# Antibody substitutions at a mixed strand and helix site on a DUF2007 protein

An exposed strand poses two chemical problems at once: its backbone offers polar groups for hydrogen bonding, while its nonpolar side chains invite packing. The site on this bacterial DUF2007 domain-containing protein combines such a strand with helices bearing leucines, alanines and glutamates. Every structure and binding outcome here comes from computation, and none from experiment.

Target sequence: MSTQRYLFLMKGTLVLAQPLAAPETGELLASLLQQGFVVGPLQVWAGSAEQALACYERAAQQQAFADALQGAEPELAGVSA

Starting antibody Fv: VH: EVQLQQSGAELVKPGASVKLSCTASGFTFTSFEMHWVKQRPEQGLEWIGRIDPKDGDTKYDPKFQGKATITADTSSNSAYLQLSSLTSEDTAVYYCSRDSLVGILDYWGQGTLVTVSA VL: DIQMTQSPSSLSASLGGKVTITCKASQDIFKALAWYQHKPGKGPRLLIHYASTLQPGIPSRFSGSGSGRDYSFSISNLEPEDIATYYCLQIFDGYTFGGGTKLEIK

The predicted pose of the binder on its target:
């Protein structure tokens, strides 16, 4: 199984991964776009849709953390509850 | 550690209202949507609705329109579920859950039992 | 609205055995399906998302598969702590839980 490029379709919080080069991609994209999905800006190389989605979630979590740091002063890590 | 801590059990009378809370820690509250789910005894899970804490936008299952009101307070990292005009059908355990950044309900609170009794 | 049909509603199995639970959607949900374990007094626990992706920290004896409308969830090497009710959840359009499967171990 080789890696391939995946794009992401998004509606609300839902994210679906679709391989760019798959024969069925055009039909699936048309169907998902008609159902209110939009194509997201990120693409990743992965060995499966499941791996692509895991990569997306990791990157999105890193971006959410980075955005929080932009809006707040640094705090000491490890404060016990 | 992502944690969702829910308020304690409630015993309320028919016709009253109740407001349940769900306090988040371990993540940026405004970056994740929050959901509420109902479980009646011997019945499965039912999705109630969700809120985006950033702008207060909500969506409800039609079954809970007019029954449930979801709000959020970003200063206390808390989501709330208010149930109005309580009946015996509202006796249930209510869960809050965090929507992941890919649309999956990944973390859940411990549940709050609401008992509606005359 | 997307309907989810979960089977069976209850199961009884032996320690060390294997069980399989199914969920069928009323339409294609493009693998937008998760599996949860629910024990009394606790919140549901996410086991699998995107039909087959195991959450970090979940033992590999849990597995999921499926596409389109048809999805399966299995537990192998059953242990006493697996006594719980299991649910599928579709997230493709709205949020619909399956009816649940109560697992008992003999």

HC and LC mark the antibody's heavy and light chains, each numbered sequentially; residues without either prefix belong to the target. The baseline is the best design so far.

## Trial 1: HC aspartate 99 to valine, LC threonine 53 to isoleucine

HC Asp99 (CDR-H3) packs against and hydrogen-bonds to Thr13, while LC Thr53 (CDR-L2) grazes Glu50. When both substitutions enter the starting design, predicted binding improves, and they are carried forward. HC Val99 keeps the packing, LC Ile53 rests on Glu50, and LC Tyr50 gains Leu16, although HC Val102 loses Leu53. Added nonpolar contact may outweigh the lost hydrogen bond.

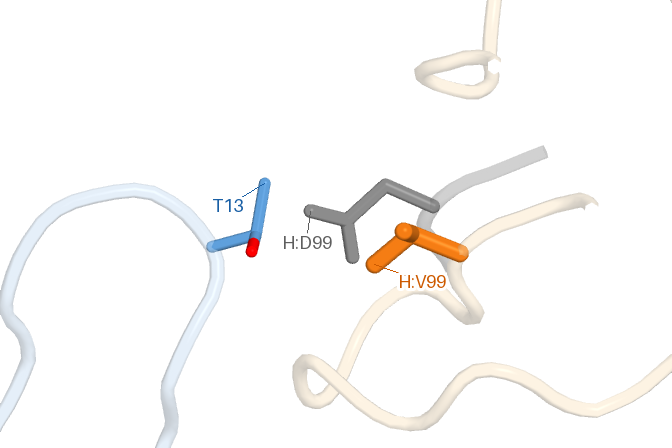
HC aspartate 99 to valine beside Thr13, with the old side chain gray, the new one orange and target residues blue. These views use one predicted model apiece and draw its polar contacts as dashes; some don't hold up in repeat predictions, and the text doesn't count them.

## Trial 2: HC phenylalanine 32 to leucine, HC glycine 103 to serine, LC tyrosine 50 to arginine, LC isoleucine 91 to leucine

HC Phe32 (CDR-H1) brushes Gln61, HC Gly103 pairs backbones with Thr13, and LC Ile91 (CDR-L3) contacts Leu14. LC Tyr50 covers Leu16, Ala49 and Leu53 and bonds to the Ala17 backbone. The binding prediction is far weaker than the baseline's. HC Ser103 still bonds to Thr13 and LC Arg50 bonds to Val15, but both CDR-H3 backbone pairings, with Thr13 and Val15, disappear, probably at considerable cost.

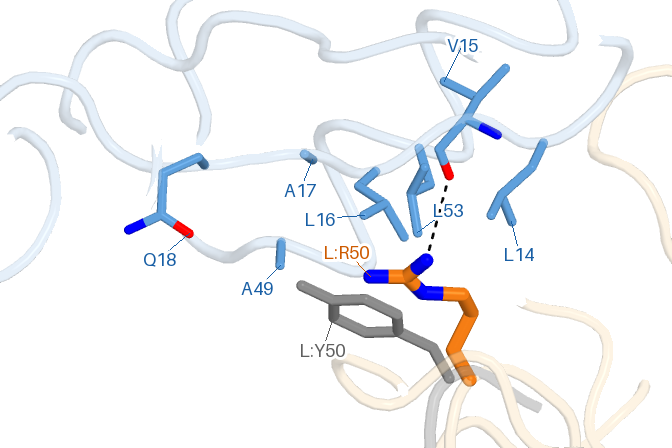
LC tyrosine 50 to arginine near Val15, Leu16, Ala17 and Leu53.

## Trial 3: HC serine 100 to phenylalanine, HC valine 102 to tryptophan

HC Ser100 skims Glu57. HC Val102 pairs backbones with Val15 and nestles among Val15, Tyr56 and Glu57. The predicted effect of these substitutions is much weaker binding. No reliable complex emerges; two large rings may overcrowd CDR-H3.

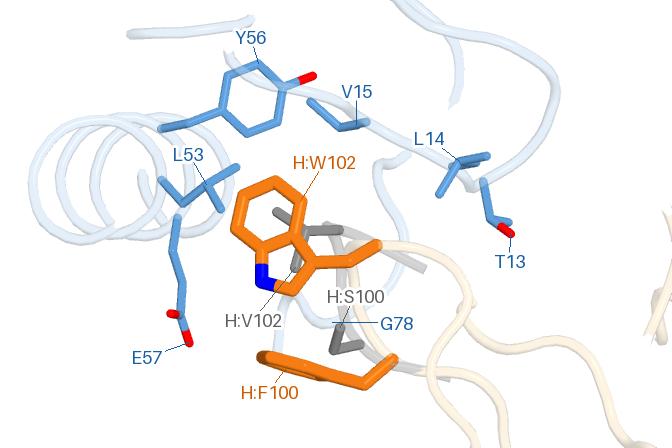
HC valine 102 to tryptophan and serine 100 to phenylalanine near Val15, Tyr56 and Glu57.

## Trial 4: LC phenylalanine 30 to serine, LC isoleucine 91 to glutamate

LC Phe30 (CDR-L1) lies on target Leu28 and Leu32, and LC Ile91 on Leu14. Predicted affinity, with the baseline as reference, decreases sharply. The antibody's placement becomes uncertain, plausibly because polar groups suit these leucines poorly.

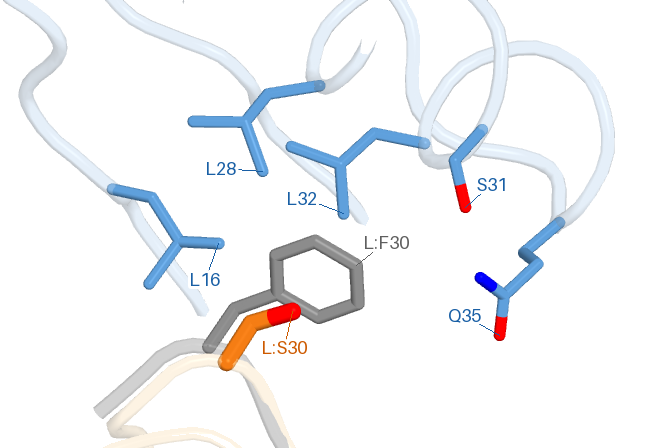
LC phenylalanine 30 to serine, laid onto the earlier pose, near target Leu28 and Leu32.

## Trial 5: LC phenylalanine 30 to leucine, LC tyrosine 50 to lysine, LC isoleucine 53 to valine, LC tyrosine 95 to serine

LC Phe30 covers its two leucines, LC Tyr50 bridges strand and helix, LC Ile53 meets Glu50, and LC Tyr95 (CDR-L3) grazes Thr13. With these substitutions, modelled binding declines steeply. LC Leu30 and LC Val53 keep their partners, but LC Lys50 merely brushes Glu50 and LC Ser95 makes no lasting contact. Losing the ring at LC 50 is the likeliest cause.

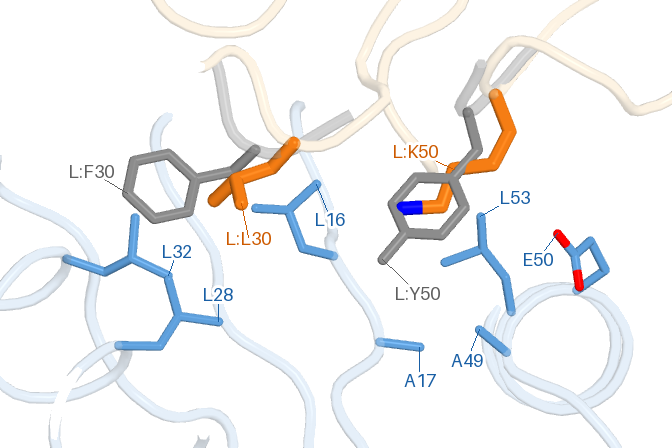
LC phenylalanine 30 to leucine and tyrosine 50 to lysine near target Leu16, Leu28, Leu32 and Leu53.

## Trial 6: HC lysine 54 to glutamine, LC phenylalanine 92 to tyrosine

HC Lys54 (CDR-H2) touches Pro74, and LC Phe92 (CDR-L3) sits against Leu32, Gln35 and Phe37. The binding prediction weakens greatly. LC Tyr92 hydrogen-bonds to Gln35, but HC Gln54 leaves Pro74, HC Val99 leaves Thr13, and the Val15 backbone pairing breaks. These distant CDR-H3 losses suggest a shifted fit.

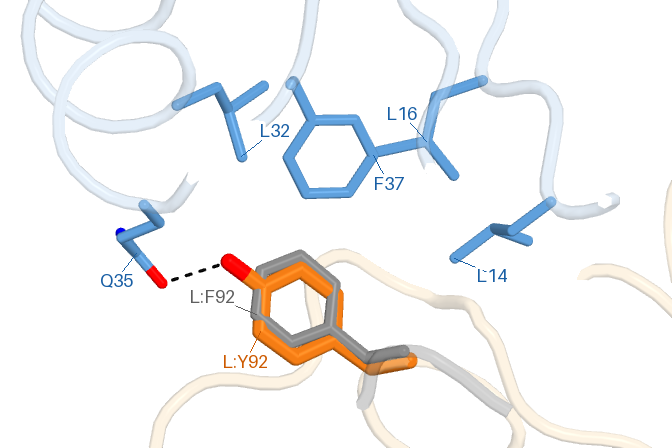
LC phenylalanine 92 to tyrosine beside Leu32, Gln35 and Phe37.

## Trial 7: HC glycine 103 to histidine, LC tyrosine 95 to alanine

HC Gly103 pairs backbones with Thr13, which LC Tyr95 lightly touches. The expected effect is much weaker binding. HC His103 contacts Thr13 and Leu14, yet both backbone pairings vanish, as with serine. A side chain here may push the loop off the strand, although neither trial isolates it.

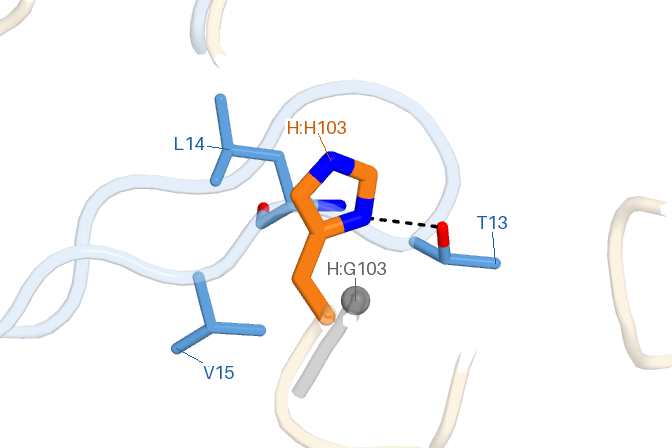
HC glycine 103 to histidine beside Thr13, Leu14 and Val15.

## Trial 8: HC threonine 28 to leucine

HC Thr28 (CDR-H1) has no consistent target partner. Computed affinity increases following this substitution, which joins the baseline. HC Leu28 reaches Ala64 and Ala68, whose small methyl groups presumably leave room for a longer nonpolar side chain.

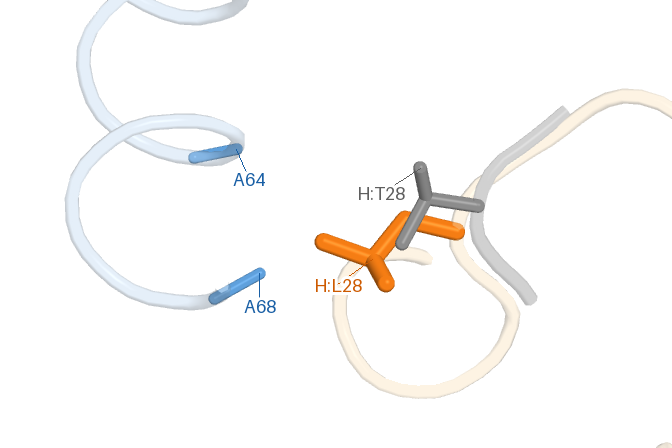
HC threonine 28 to leucine beside Ala64 and Ala68.

## Trial 9: HC isoleucine 104 to valine, LC phenylalanine 30 to tyrosine

HC Ile104 (CDR-H3) makes no stable target contact, and LC Phe30 covers target Leu28 and Leu32. With both substitutions, predicted binding holds about steady, so the baseline stays. LC Tyr30 preserves the packing and adds a hydrogen bond to Ser31, apparently to little benefit.

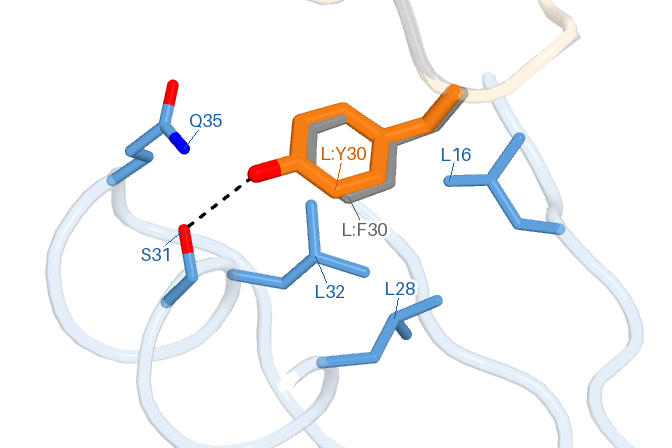
LC phenylalanine 30 to tyrosine near target Leu28, Ser31 and Leu32.

## Trial 10: HC serine 31 to alanine, HC phenylalanine 32 to histidine, HC leucine 101 to phenylalanine, HC valine 102 to isoleucine

HC Ser31 grazes Ala64, and HC Phe32 now lacks a regular partner. HC Leu101 contacts Ala60 and Gln61, while HC Val102 sits between strand and helix. The binding prediction improves, and all four substitutions are kept. HC Phe101 extends to Ala64, and HC Ile102 adds Leu53 while retaining the Val15 pairing. Fuller packing probably explains the gain, though individual contributions are unresolved.

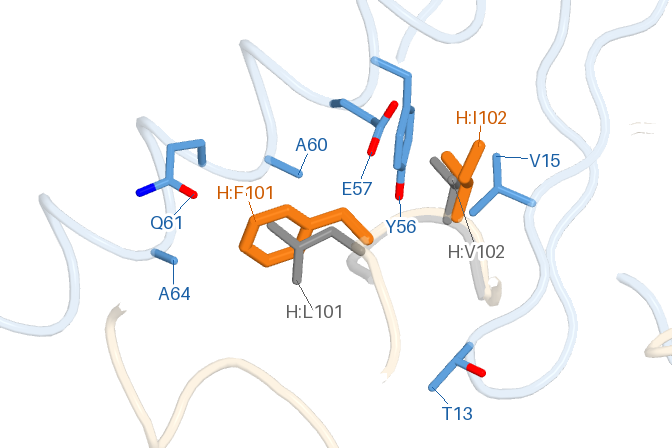
HC valine 102 to isoleucine and leucine 101 to phenylalanine near Val15, Tyr56, Ala60 and Ala64.

## Trial 11: HC isoleucine 102 to histidine, LC isoleucine 53 to asparagine

HC Ile102 contacts Val15, Leu53, Tyr56 and Glu57, and LC Ile53 meets Glu50. The predicted effect is weaker binding. HC His102 keeps the backbone pairing and bonds to Glu57 but abandons Leu53 and Tyr56. LC Asn53 still meets Glu50, while the LC Tyr50–Ala17 and LC Tyr95–Thr13 bonds are lost. The new polar contact seems inadequate compensation.

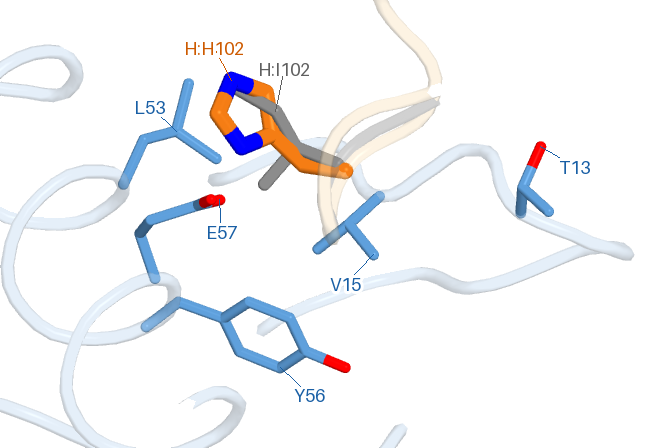
HC isoleucine 102 to histidine near Val15, Leu53, Tyr56 and Glu57.

## Trial 12: HC isoleucine 102 to lysine, LC alanine 32 to tyrosine

HC Ile102 pairs backbones with Val15, and LC Ala32 (CDR-L1) touches Leu14. Modelled affinity decreases markedly. HC Lys102 forms a salt bridge with Glu57 but loses Val15 and Tyr56. LC Tyr32 spreads along the strand and bonds to the Leu16 backbone, while LC Tyr50 releases Ala17. Either bulk or charge could disrupt the original strand contacts.

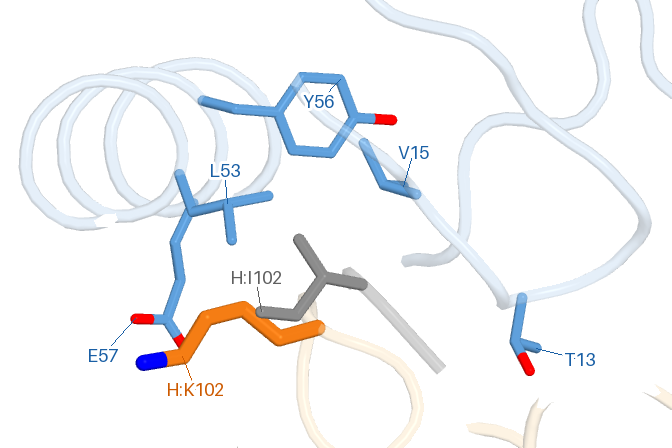
HC isoleucine 102 to lysine near Val15, Leu53 and Glu57.

## Trial 13: HC leucine 28 to isoleucine, HC alanine 31 to serine

HC Leu28 covers Ala64 and Ala68, and HC Ala31 skims Ala64. When these substitutions enter the baseline, computed binding holds roughly steady, and neither is kept. HC Ile28 also reaches Phe65, while HC Ser31 remains marginal, suggesting that the patch accepts either branching pattern.

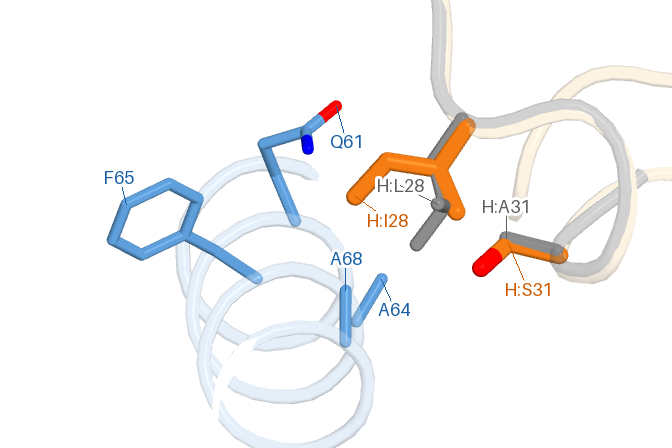
HC leucine 28 to isoleucine and alanine 31 to serine near Ala64, Phe65 and Ala68.

## Trial 14: HC leucine 28 to tyrosine

HC Leu28 rests on the two helical alanines. The binding prediction is essentially unchanged, and leucine stays. HC Tyr28 adds Phe65, but covering the alanines appears sufficient.

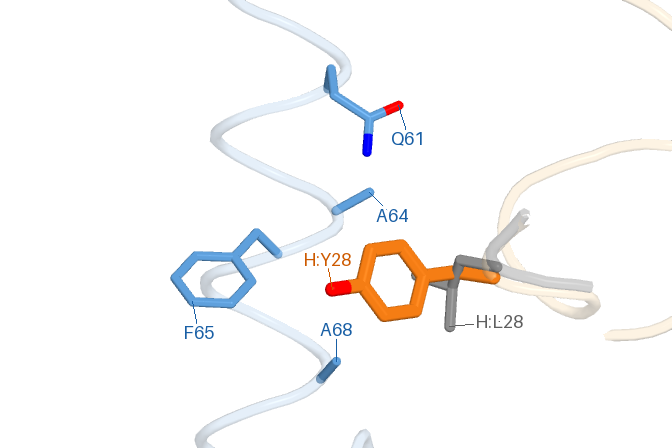
HC leucine 28 to tyrosine near Ala64, Phe65 and Ala68.

## Trial 15: HC leucine 28 to lysine, HC serine 100 to alanine, HC phenylalanine 101 to tyrosine, LC phenylalanine 92 to tyrosine

HC Leu28 and HC Phe101 cover the helix from Ala60 to Ala68, HC Ser100 brushes Glu57, and LC Phe92 contacts Leu32, Gln35 and Phe37. The expected effect is far weaker binding. No dependable arrangement is found, so contacts cannot identify the cause, although LC Tyr92 also accompanies the decline in trial 6.

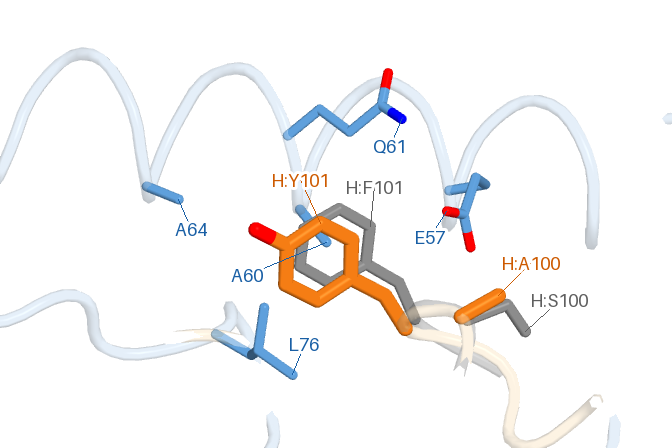
HC phenylalanine 101 to tyrosine and serine 100 to alanine near Glu57, Ala60, Gln61 and Ala64.

## Trial 16: HC isoleucine 102 to tryptophan, LC glutamine 27 to tyrosine, LC phenylalanine 30 to alanine, LC alanine 32 to tyrosine

HC Ile102 sits between strand and helix. In CDR-L1, LC Gln27 grazes Gln35, LC Phe30 covers two leucines, and LC Ala32 meets Leu14. Predicted affinity falls steeply. The complex is again poorly defined, as with HC Trp102 in trial 3; crowding and lost leucine coverage may both contribute.

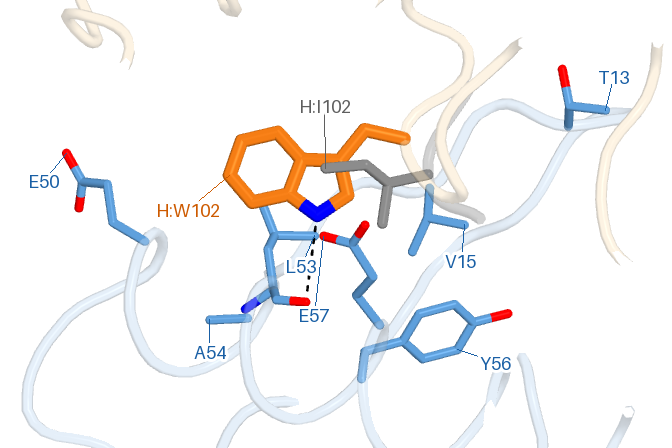
HC isoleucine 102 to tryptophan near Val15, Leu53, Tyr56 and Glu57.

## Trial 17: LC phenylalanine 30 to valine, LC tyrosine 50 to tryptophan

LC Phe30 contacts target Leu28 and Leu32, while LC Tyr50 covers Leu16 and Leu53 and bonds to Ala17. With these substitutions, modelled binding stays about level, and the baseline stands. LC Val30 trades Leu32 for Leu16, LC Trp50 keeps both leucines without the bond, and LC Asp93 gains a salt bridge with Lys11. Preserved nonpolar coverage may explain the tolerance.

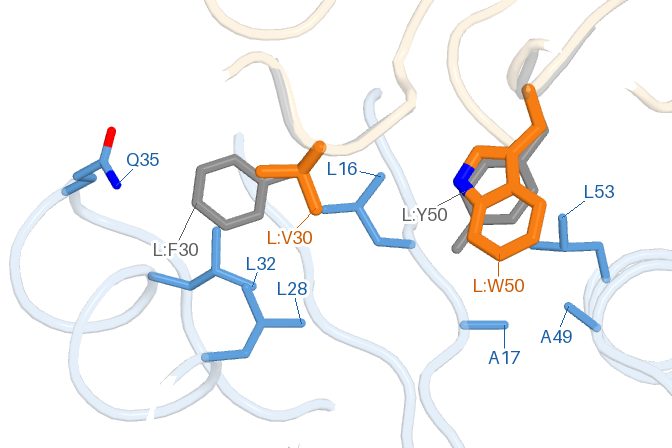
LC tyrosine 50 to tryptophan and phenylalanine 30 to valine near target Leu16, Leu28, Leu32 and Leu53.

## The resulting design and the target's preferences

The best design comes from trial 10 and includes the substitutions of trials 1 and 8. It is predicted to bind far better than the start, with a confidently modelled interface.

Final sequence: VH: EVQLQQSGAELVKPGASVKLSCTASGFLFTAHEMHWVKQRPEQGLEWIGRIDPKDGDTKYDPKFQGKATITADTSSNSAYLQLSSLTSEDTAVYYCSRVSFIGILDYWGQGTLVTVSA VL: DIQMTQSPSSLSASLGGKVTITCKASQDIFKALAWYQHKPGKGPRLLIHYASILQPGIPSRFSGSGSGRDYSFSISNLEPEDIATYYCLQIFDGYTFGGGTKLEIK

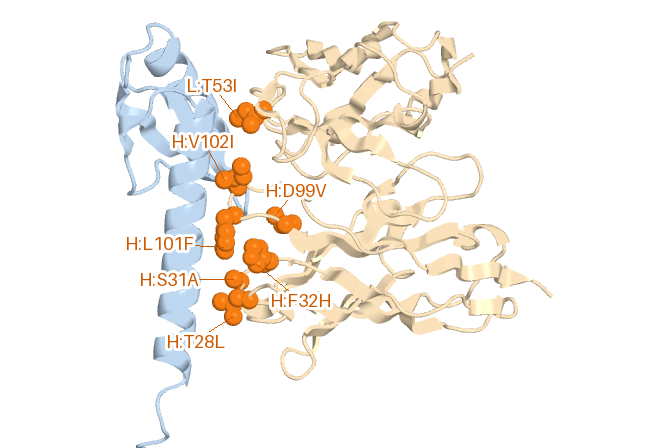
The final complex, with the target pale blue, the antibody pale orange and side chains that differ from the start as orange spheres.

The predictions favor a CDR-H3 that pairs backbones with Thr13 and Val15, with glycine at HC 103 and a branched aliphatic residue at HC 102. Around it they favor nonpolar coverage: HC Val99 on Thr13, HC Phe101 along Ala60 to Ala64, and leucine, isoleucine or tyrosine at HC 28. On the light chain they favor an aromatic ring at LC 50, a hydrophobic or aromatic residue at LC 30, LC Ile53 against Glu50, LC Ala32 and LC Ile91 on Leu14, and LC Phe92 beside Phe37.

Mostly on evidence from combined substitutions, they disfavor any side chain at HC 103, tryptophan or polar residues at HC 102, charges at LC 50 or LC 91, and tyrosine at LC 32 or LC 92. New hydrogen bonds and salt bridges do not appear to repay broken backbone pairing with the strand.